Side-chain changes in an antibody against a DUF4286 domain-containing protein

A lone histidine, flanked by glutamates on a helix, marks the antibody's site on this DUF4286 domain-containing protein from Barnesiella. Beside the helix lies a largely hydrophobic stretch of β-strand. Every structure and binding outcome described here comes from computational prediction, not measurement.

Target sequence: MIIFNTTYHADNARKDEFIDWLKESYIPTVVEHGLLREPQLTRIFADNEDEGTSLSLQFKSPDTESLERWHEECGEALLAEMQKRFGDQVLGFSTLLEVIDL

Starting antibody Fv, heavy and light variable domains: VH: QVQLQQSDAELVKPGASVKISCKASGYISNEQSIHWAKQKPEQGLEWIGYITALFEKSKYNEKFKGKATLTADKSSSTAYMQLNSLTSEDSAVYFCKRGLFDHWGQGTTLTVSS VL: DIQMTQSPASLSVSVGETVTITCRASENIKNKLAWYQQKQGKSPQLLVYAASNLADGVPSRFSGSGSGTQYSLKINSLQSEDFGSYYCQHYLSRVWTFGGGTRLEIK

This is the structural model for those sequences.
Amino acid sequence: MIIFNTTYHADNARKDEFIDWLKESYIPTVVEHGLLREPQLTRIFADNEDEGTSLSLQFKSPDTESLERWHEECGEALLAEMQKRFGDQVLGFSTLLEVIDL
Amino acid sequence: QVQLQQSDAELVKPGASVKISCKASGYISNEQSIHWAKQKPEQGLEWIGYITALFEKSKYNEKFKGKATLTADKSSSTAYMQLNSLTSEDSAVYFCKRGLFDHWGQGTTLTVSS
Amino acid sequence: DIQMTQSPASLSVSVGETVTITCRASENIKNKLAWYQQKQGKSPQLLVYAASNLADGVPSRFSGSGSGTQYSLKINSLQSEDFGSYYCQHYLSRVWTFGGGTRLEIK
């Protein structure tokens, strides 16, 4: 089980619009595609929120191969739309997490 | 819009190798694929391959397997292309490209001459 | 790999004329087609994406059309700045193929 995590930093002027777009477009598109599941969107507490808002968006993937397939079929197009809509007012960095059973 | 900055022009001898860099300016996601293309003087664009840093995955046009090696730095939004065993047929401008709406890199001119 | 056949290879025309450049894919590319303009010594510039959508800042005299395996770029009322090379490209997957290009020259 792999978690696909992206940490976003959004300008405060655009953060509500970005969150709405994630909830109304990005996340539904990912879920409808079907390879990634269980979306979780969280706000990251930061020392200086006056400079922007940090968010984490996570999805679960059964394995790395499914995530790569999703990214080719769906994810790159969504990222292009995000960059077209928000430009450099939203920045992201992605990490892959392996779930370790407790 | 994010700009792609490529390394400077190279003049090299036959049989050498060269490594061309492509760095995205500004803050960008490491999940995007970086594509490379070749253009000989007065000729069309030829796709070489891509690399996706997040997955450490690359794929090549069959014509360029063994000629080109694509690498990327996960932490620095920088992709590299190494060209091996250079001949005059490798003299061209090489471009990097990211997402559909990003500008192409400015191109890196490679001249292979004795 | 998907082959892209672009025609004509070159075209000599006058300012004010209308031109059409065509691109045929060896299989259905589901409108995942881009058109680029390239001036000599410069990088390619996106004109059209998704077969028919103009990129930002592209004049309305440019239009893209087509579906399936057959696609066209049309330039109405050609301007002097429109001369240069044009390329189609599919992006159905991360394996890209470019058309052979069309050189558009002043008559």

Residues are numbered sequentially along each chain. Antibody residues are labelled heavy or light. Each variant is built on and compared with the working design, the best one so far, which is initially the starting antibody.

The first variant changes heavy Tyr27 to Met, heavy Leu54 to Met and heavy Lys57 to Tyr, and is expected to reduce affinity sharply. No reliable binding pose emerges. In the working design, heavy Tyr27 in CDR-H1 lies against target Leu91. In CDR-H2, heavy Leu54 rests on target Ser94, Thr95 and Leu96, and heavy Lys57 forms a salt bridge with target Glu68. Two packing shapes and a charge are altered at once, so the cause cannot be assigned.

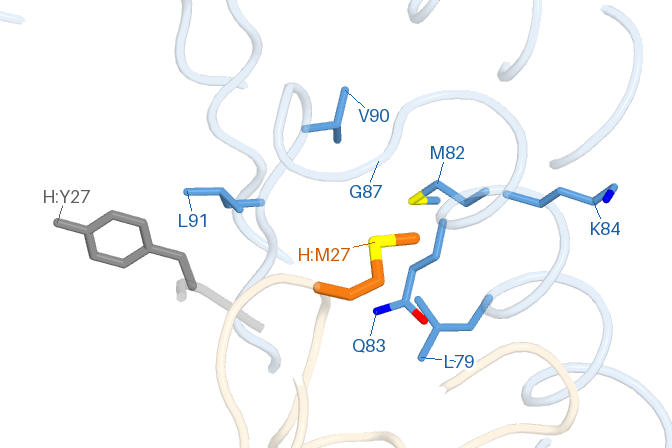
Heavy Tyr27 to Met near target Leu79, Met82 and Leu91, with the variant laid onto the earlier pose and, as in all close-ups, the old side chain gray, the new one orange and target residues blue. Each close-up shows one of several predicted models, with close polar atoms joined by dashes; the description keeps to bonds found in a majority of the models.

With heavy Leu54 to Pro and light Ser93 to Met, a large reduction in affinity is expected. The complex cannot be modelled with confidence. Light Ser93 in CDR-L3 only grazes target Glu72, so the likelier cause is proline, which shortens a packing side chain and constrains the CDR-H2 backbone.

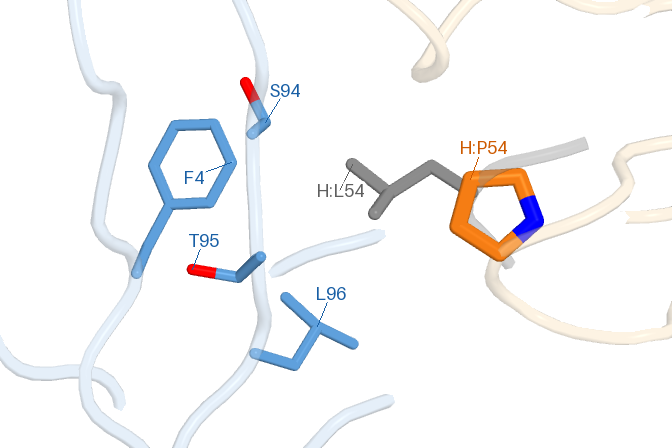
Heavy Leu54 to Pro beside target Phe4, Ser94, Thr95 and Leu96.

Changing heavy Phe101 to Tyr in CDR-H3 is expected to enhance affinity. The ring's contacts shift from target Ala80 and Lys84 to target Ala77 and Ala80. Small alanines leave room for a ring against the helix, but no hydrogen bond appears to explain the hydroxyl's benefit. This variant becomes the working design.

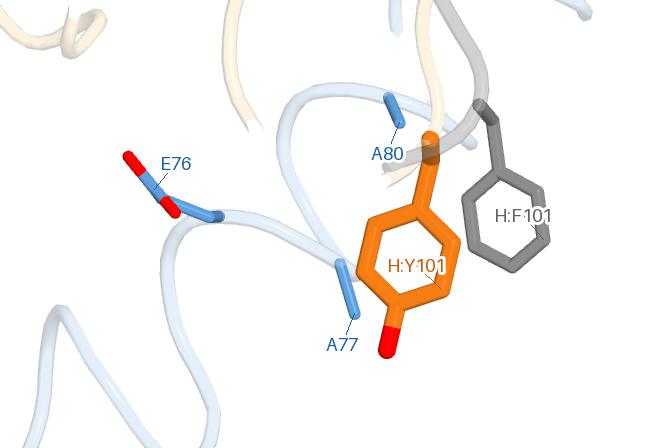
Heavy Phe101 to Tyr near target Glu76, Ala77 and Ala80, with the old binder laid onto the new pose.

Heavy Tyr27 to Phe, heavy Asn30 to Asp and heavy Arg98 to Tyr are together expected to reduce affinity greatly. The antibody's placement becomes uncertain. Heavy Asn30 normally lies on target Phe93 and Ser94 and hydrogen-bonds to the latter's backbone. Aspartate cannot donate a side-chain hydrogen bond and brings charge to this strand, a plausible penalty. However, the hydroxyl of heavy Tyr27 also goes, as does heavy Arg98, which brushes target Gln83.

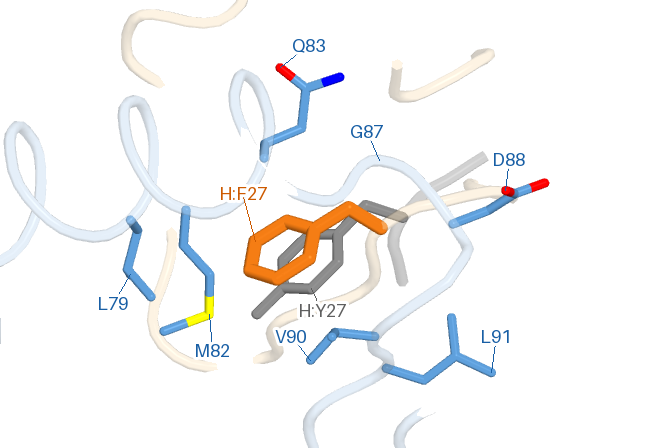
Heavy Tyr27 to Phe near target Met82, Gln83, Val90 and Leu91.

Pairing heavy Tyr27 to Met with heavy Phe55 to Asn is expected to reduce affinity severely. No dependable pose is found. Heavy Phe55 ordinarily spans target Leu67, Glu68, His71 and Leu96, bridging helix and strand. A small polar amide probably cannot fill that space, though the ring against target Leu91 is lost too.

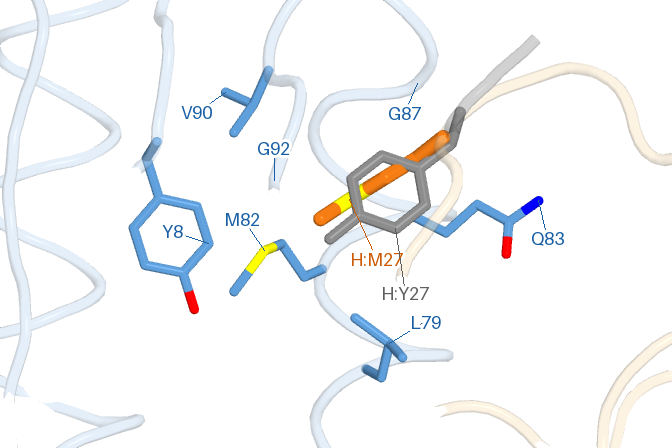
Heavy Tyr27 to Met near target Leu79, Met82, Val90 and Gly92.

For heavy Thr52 to Val with light Ser93 to Gly, enhanced affinity is expected. The threonine has no stable target contact, whereas valine packs against target His71, and nearby heavy Leu54 now reaches target Phe4. Replacing a hydroxyl with a methyl may tighten this hydrophobic cluster, although the changes are not tested separately. Light Gly93, like serine, scarcely meets target Glu72. Both changes are kept.

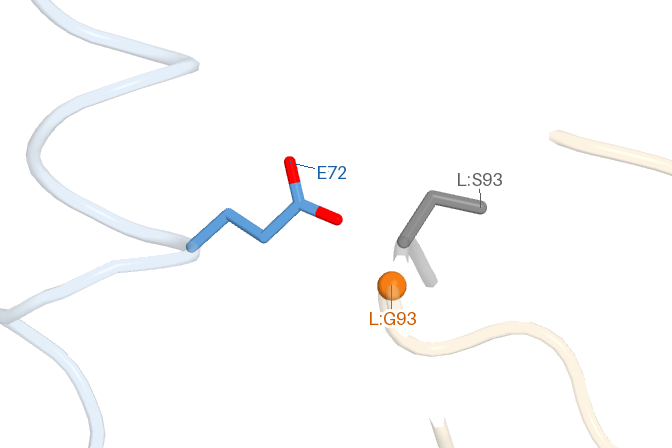
Light Ser93 to Gly beside target Glu72.

The combination of heavy Glu31 to Thr and heavy Phe55 to Ile is expected to reduce affinity substantially. It yields no trustworthy pose. In the working design, heavy Glu31 lies against target His71 and Leu79, and its backbone hydrogen-bonds to the histidine. Both replacements are shorter and β-branched, and may fail to cover the surface around target His71.

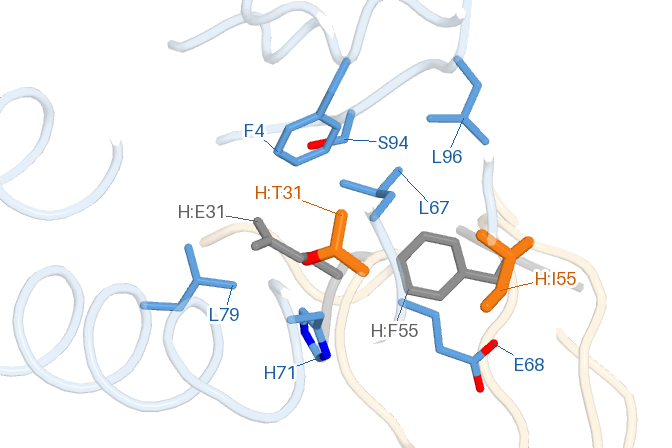
Heavy Glu31 to Thr and heavy Phe55 to Ile around target Leu67, His71, Leu79 and Leu96.

Heavy Tyr101 to Thr, together with light Arg94 to Leu, is expected to enhance affinity. Threonine gives up the contact with target Ala80. Leucine loses arginine's hydrogen bond to target His71 and salt bridge to target Glu76, but packs against target Glu72 and Glu76, while heavy Tyr50 gains a hydrogen bond to target Glu72. Covering the glutamates' carbon stems may be worth more than an exposed ion pair, though neither change is isolated. Both enter the working design.

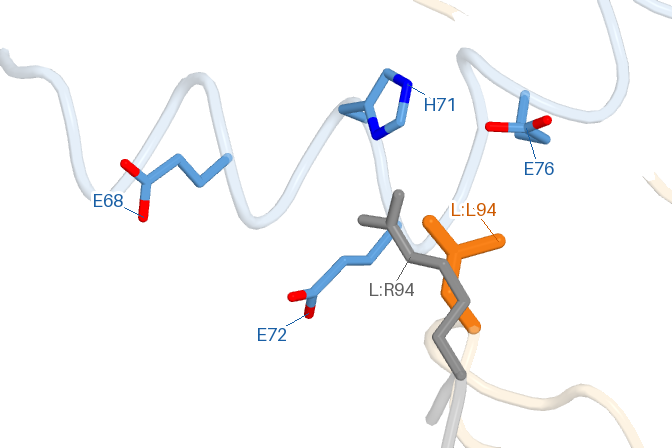
Light Arg94 to Leu near target Glu68, His71, Glu72 and Glu76.

Changing heavy Ile28 to Val, heavy Ser29 to Arg and light Gly93 to Phe is expected to enhance affinity. Heavy position 28 makes no lasting contact in either form. The long arginine retains serine's contact with target Leu79 and extends to target Gly92. The phenylalanine lies across target Glu72 and Glu73, where glycine offers almost nothing, and heavy Lys57 gains packing against target Glu68. Broader coverage is a plausible explanation, and all three changes are carried forward.

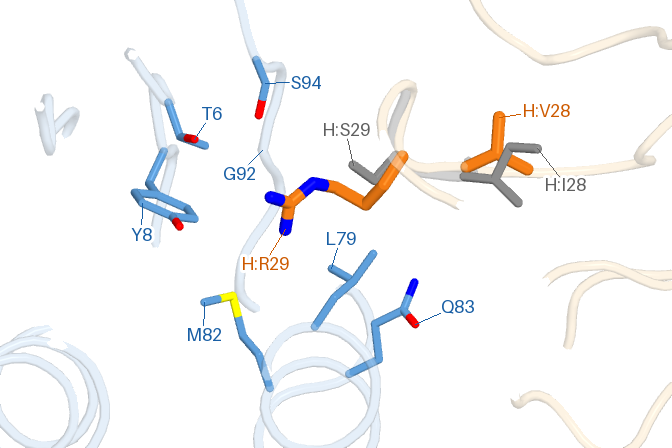
Heavy Ser29 to Arg and heavy Ile28 to Val near target Tyr8, Leu79, Met82 and Gly92.

A variant with heavy Lys57 to Gln and heavy Gly99 to Asn is expected to reduce affinity. Glutamine still touches target Glu68 but cannot form the salt bridge. In CDR-H3, asparagine hydrogen-bonds to target Gln83, whereas glycine only skims target Glu76. The new bond apparently does not offset the lost charge or the loss of glycine's flexibility.

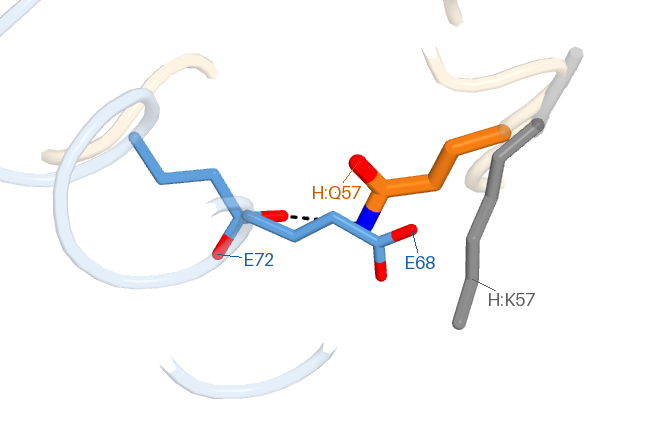
Heavy Lys57 to Gln near target Glu68 and Glu72.

When heavy Leu54 to Ile accompanies light Leu94 to Tyr, a steep reduction in affinity is expected. Isoleucine keeps the contacts with target Ser94, Thr95 and Leu96 but misses target Phe4. Tyrosine adds target His71 to leucine's contacts. Altered branching or a bulkier ring may disturb the fit, but these modest differences do not fully explain so large an effect.

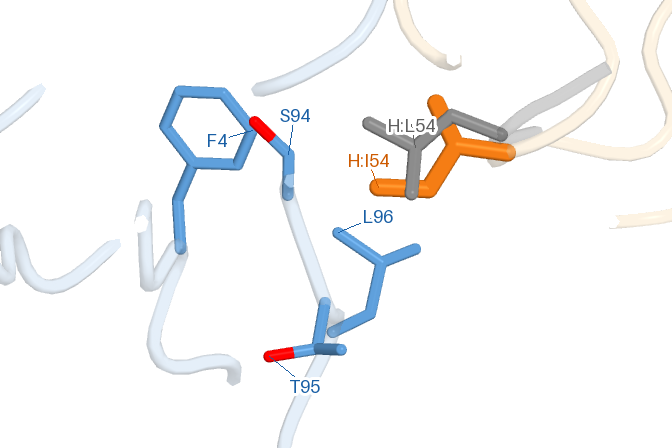
Heavy Leu54 to Ile beside target Phe4, Ser94, Thr95 and Leu96.

Heavy Lys59 to His, in CDR-H2, is expected to leave affinity about unchanged. Lysine's salt bridge to target Glu72 disappears, and histidine makes no persistent contact, which suggests that this ion pair contributes little. The working design keeps lysine.

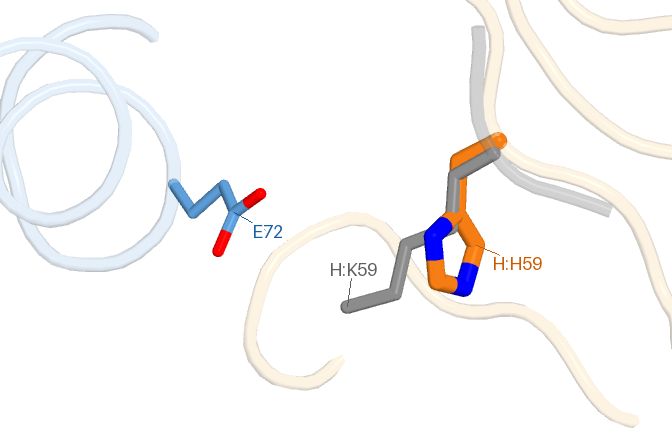
Heavy Lys59 to His near target Glu72.

Introducing heavy Leu54 to Glu and light Tyr49 to His is expected to reduce affinity drastically. Of leucine's partners, glutamate retains only target Ser94. Heavy Asn30 also loses its packing and hydrogen bond on the strand, although heavy Phe55 picks up target Phe4. In the framework, light His49 lacks tyrosine's hydrogen bond to target Lys84. A carboxylate on the hydrophobic patch probably unsettles the strand contacts, but the light change may share responsibility.

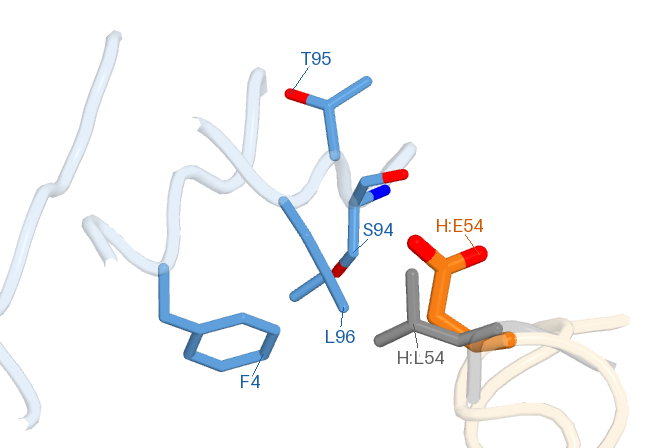
Heavy Leu54 to Glu beside target Phe4, Ser94, Thr95 and Leu96.

With heavy Lys57 to Arg, little change in affinity is expected. Arginine preserves the packing and salt bridge at target Glu68 and adds a bridge to target Glu72, while light Asp56 pairs with target Lys84. Either positive side chain seems adequate, and the extra ion pairs bring no evident gain. Lysine stays.

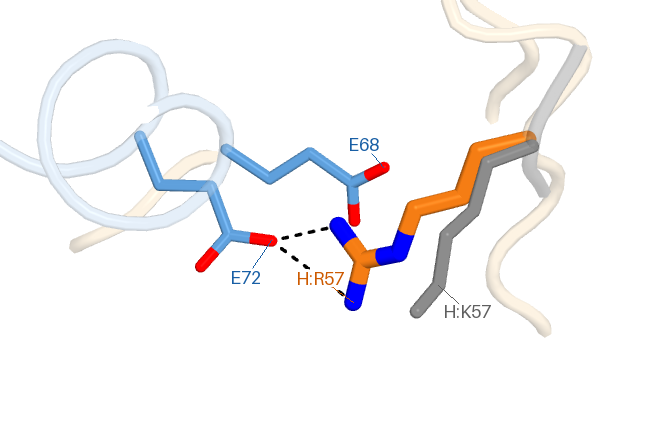
Heavy Lys57 to Arg near target Glu68 and Glu72.

Heavy Ser33 to Asn with heavy Leu54 to Tyr is expected to reduce affinity by a wide margin. The prediction settles on no credible pose. Heavy Ser33 normally hydrogen-bonds to target Glu76 through both backbone and side chain. Asparagine may crowd that close arrangement, and tyrosine may be too large for leucine's place on the strand.

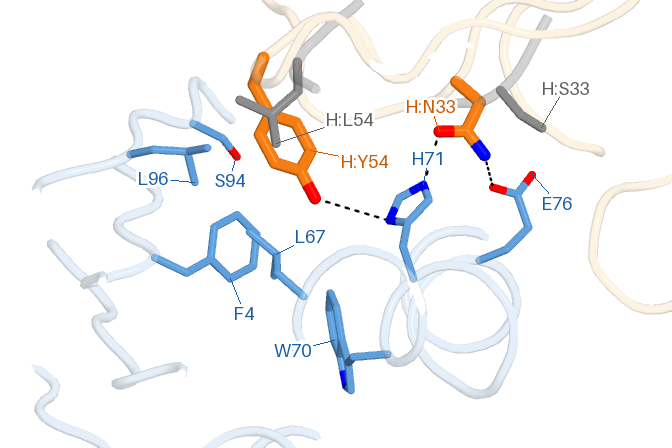
Heavy Leu54 to Tyr and heavy Ser33 to Asn near target Phe4, His71, Glu76 and Leu96.

The single change of heavy Arg29 to Lys is expected to reduce affinity strongly. Lysine keeps the charge and the contact with target Leu79 but no longer touches target Gly92. Arginine's reach and flat guanidinium group therefore appear to matter more than charge alone.

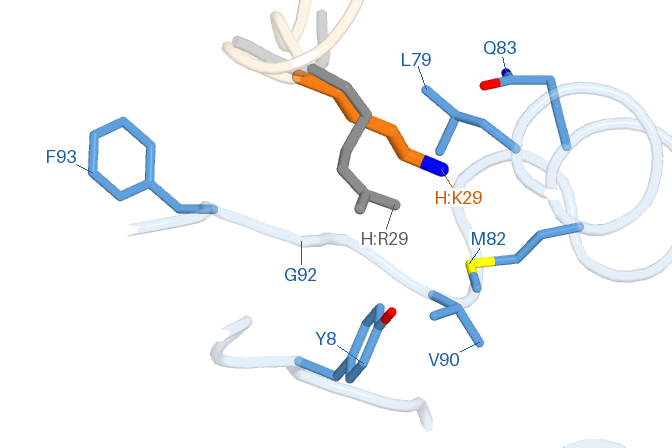
Heavy Arg29 to Lys near target Leu79, Met82, Gly92 and Phe93.

Changing light Phe93 to Tyr is expected to have little effect on affinity. Both rings lie against target Glu72 and Glu73, and the hydroxyl adds no hydrogen bond. Phenylalanine is retained.

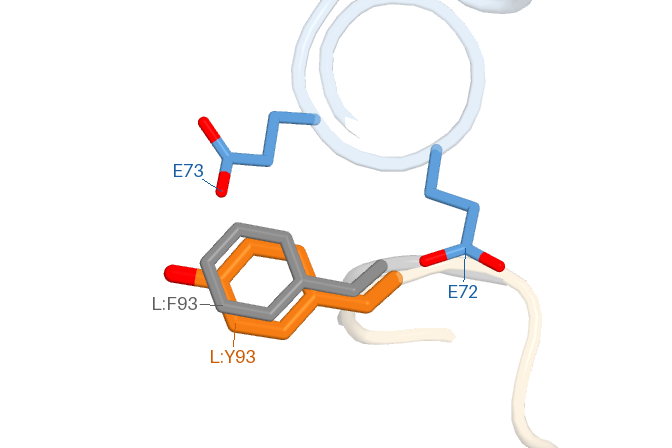
Light Phe93 to Tyr beside target Glu72 and Glu73.

The best design overall differs from the start by heavy Val28, Arg29, Val52 and Thr101 and light Phe93 and Leu94. It has a confidently modelled interface and is expected to enhance affinity greatly relative to the starting antibody.

Final design: VH: QVQLQQSDAELVKPGASVKISCKASGYVRNEQSIHWAKQKPEQGLEWIGYIVALFEKSKYNEKFKGKATLTADKSSSTAYMQLNSLTSEDSAVYFCKRGLTDHWGQGTTLTVSS VL: DIQMTQSPASLSVSVGETVTITCRASENIKNKLAWYQQKQGKSPQLLVYAASNLADGVPSRFSGSGSGTQYSLKINSLQSEDFGSYYCQHYLFLVWTFGGGTRLEIK

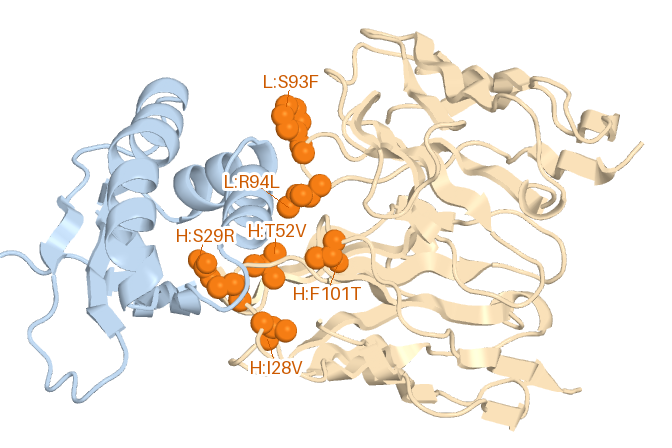
The whole final complex, with the target pale blue, the antibody pale orange and side chains that differ from the start shown as orange spheres.

For this target, the predictions favor a closely fitted hydrophobic cluster of heavy Val52, Leu54 and Phe55 over target Phe4, Leu67, His71 and Leu96. In CDR-H1, they favor heavy Tyr27 against target Leu91, heavy Arg29 reaching target Gly92, and the hydrogen bonds of heavy Asn30, Glu31 and Ser33 to target Ser94, His71 and Glu76. Along the acidic helix, they favor a positive side chain at heavy position 57, an aromatic ring at light position 93 and leucine at light position 94. Heavy Leu100 covers target Glu76, Ala77 and Ala80, and the neighboring position 101 needs no direct contact.

The predictions argue against lysine at heavy position 29 and against replacing heavy Tyr27, Leu54 or Phe55, although those three are only ever changed alongside other residues. They also give little reason to add salt bridges simply because the helix is acidic, since close packing against its glutamates appears at least as useful.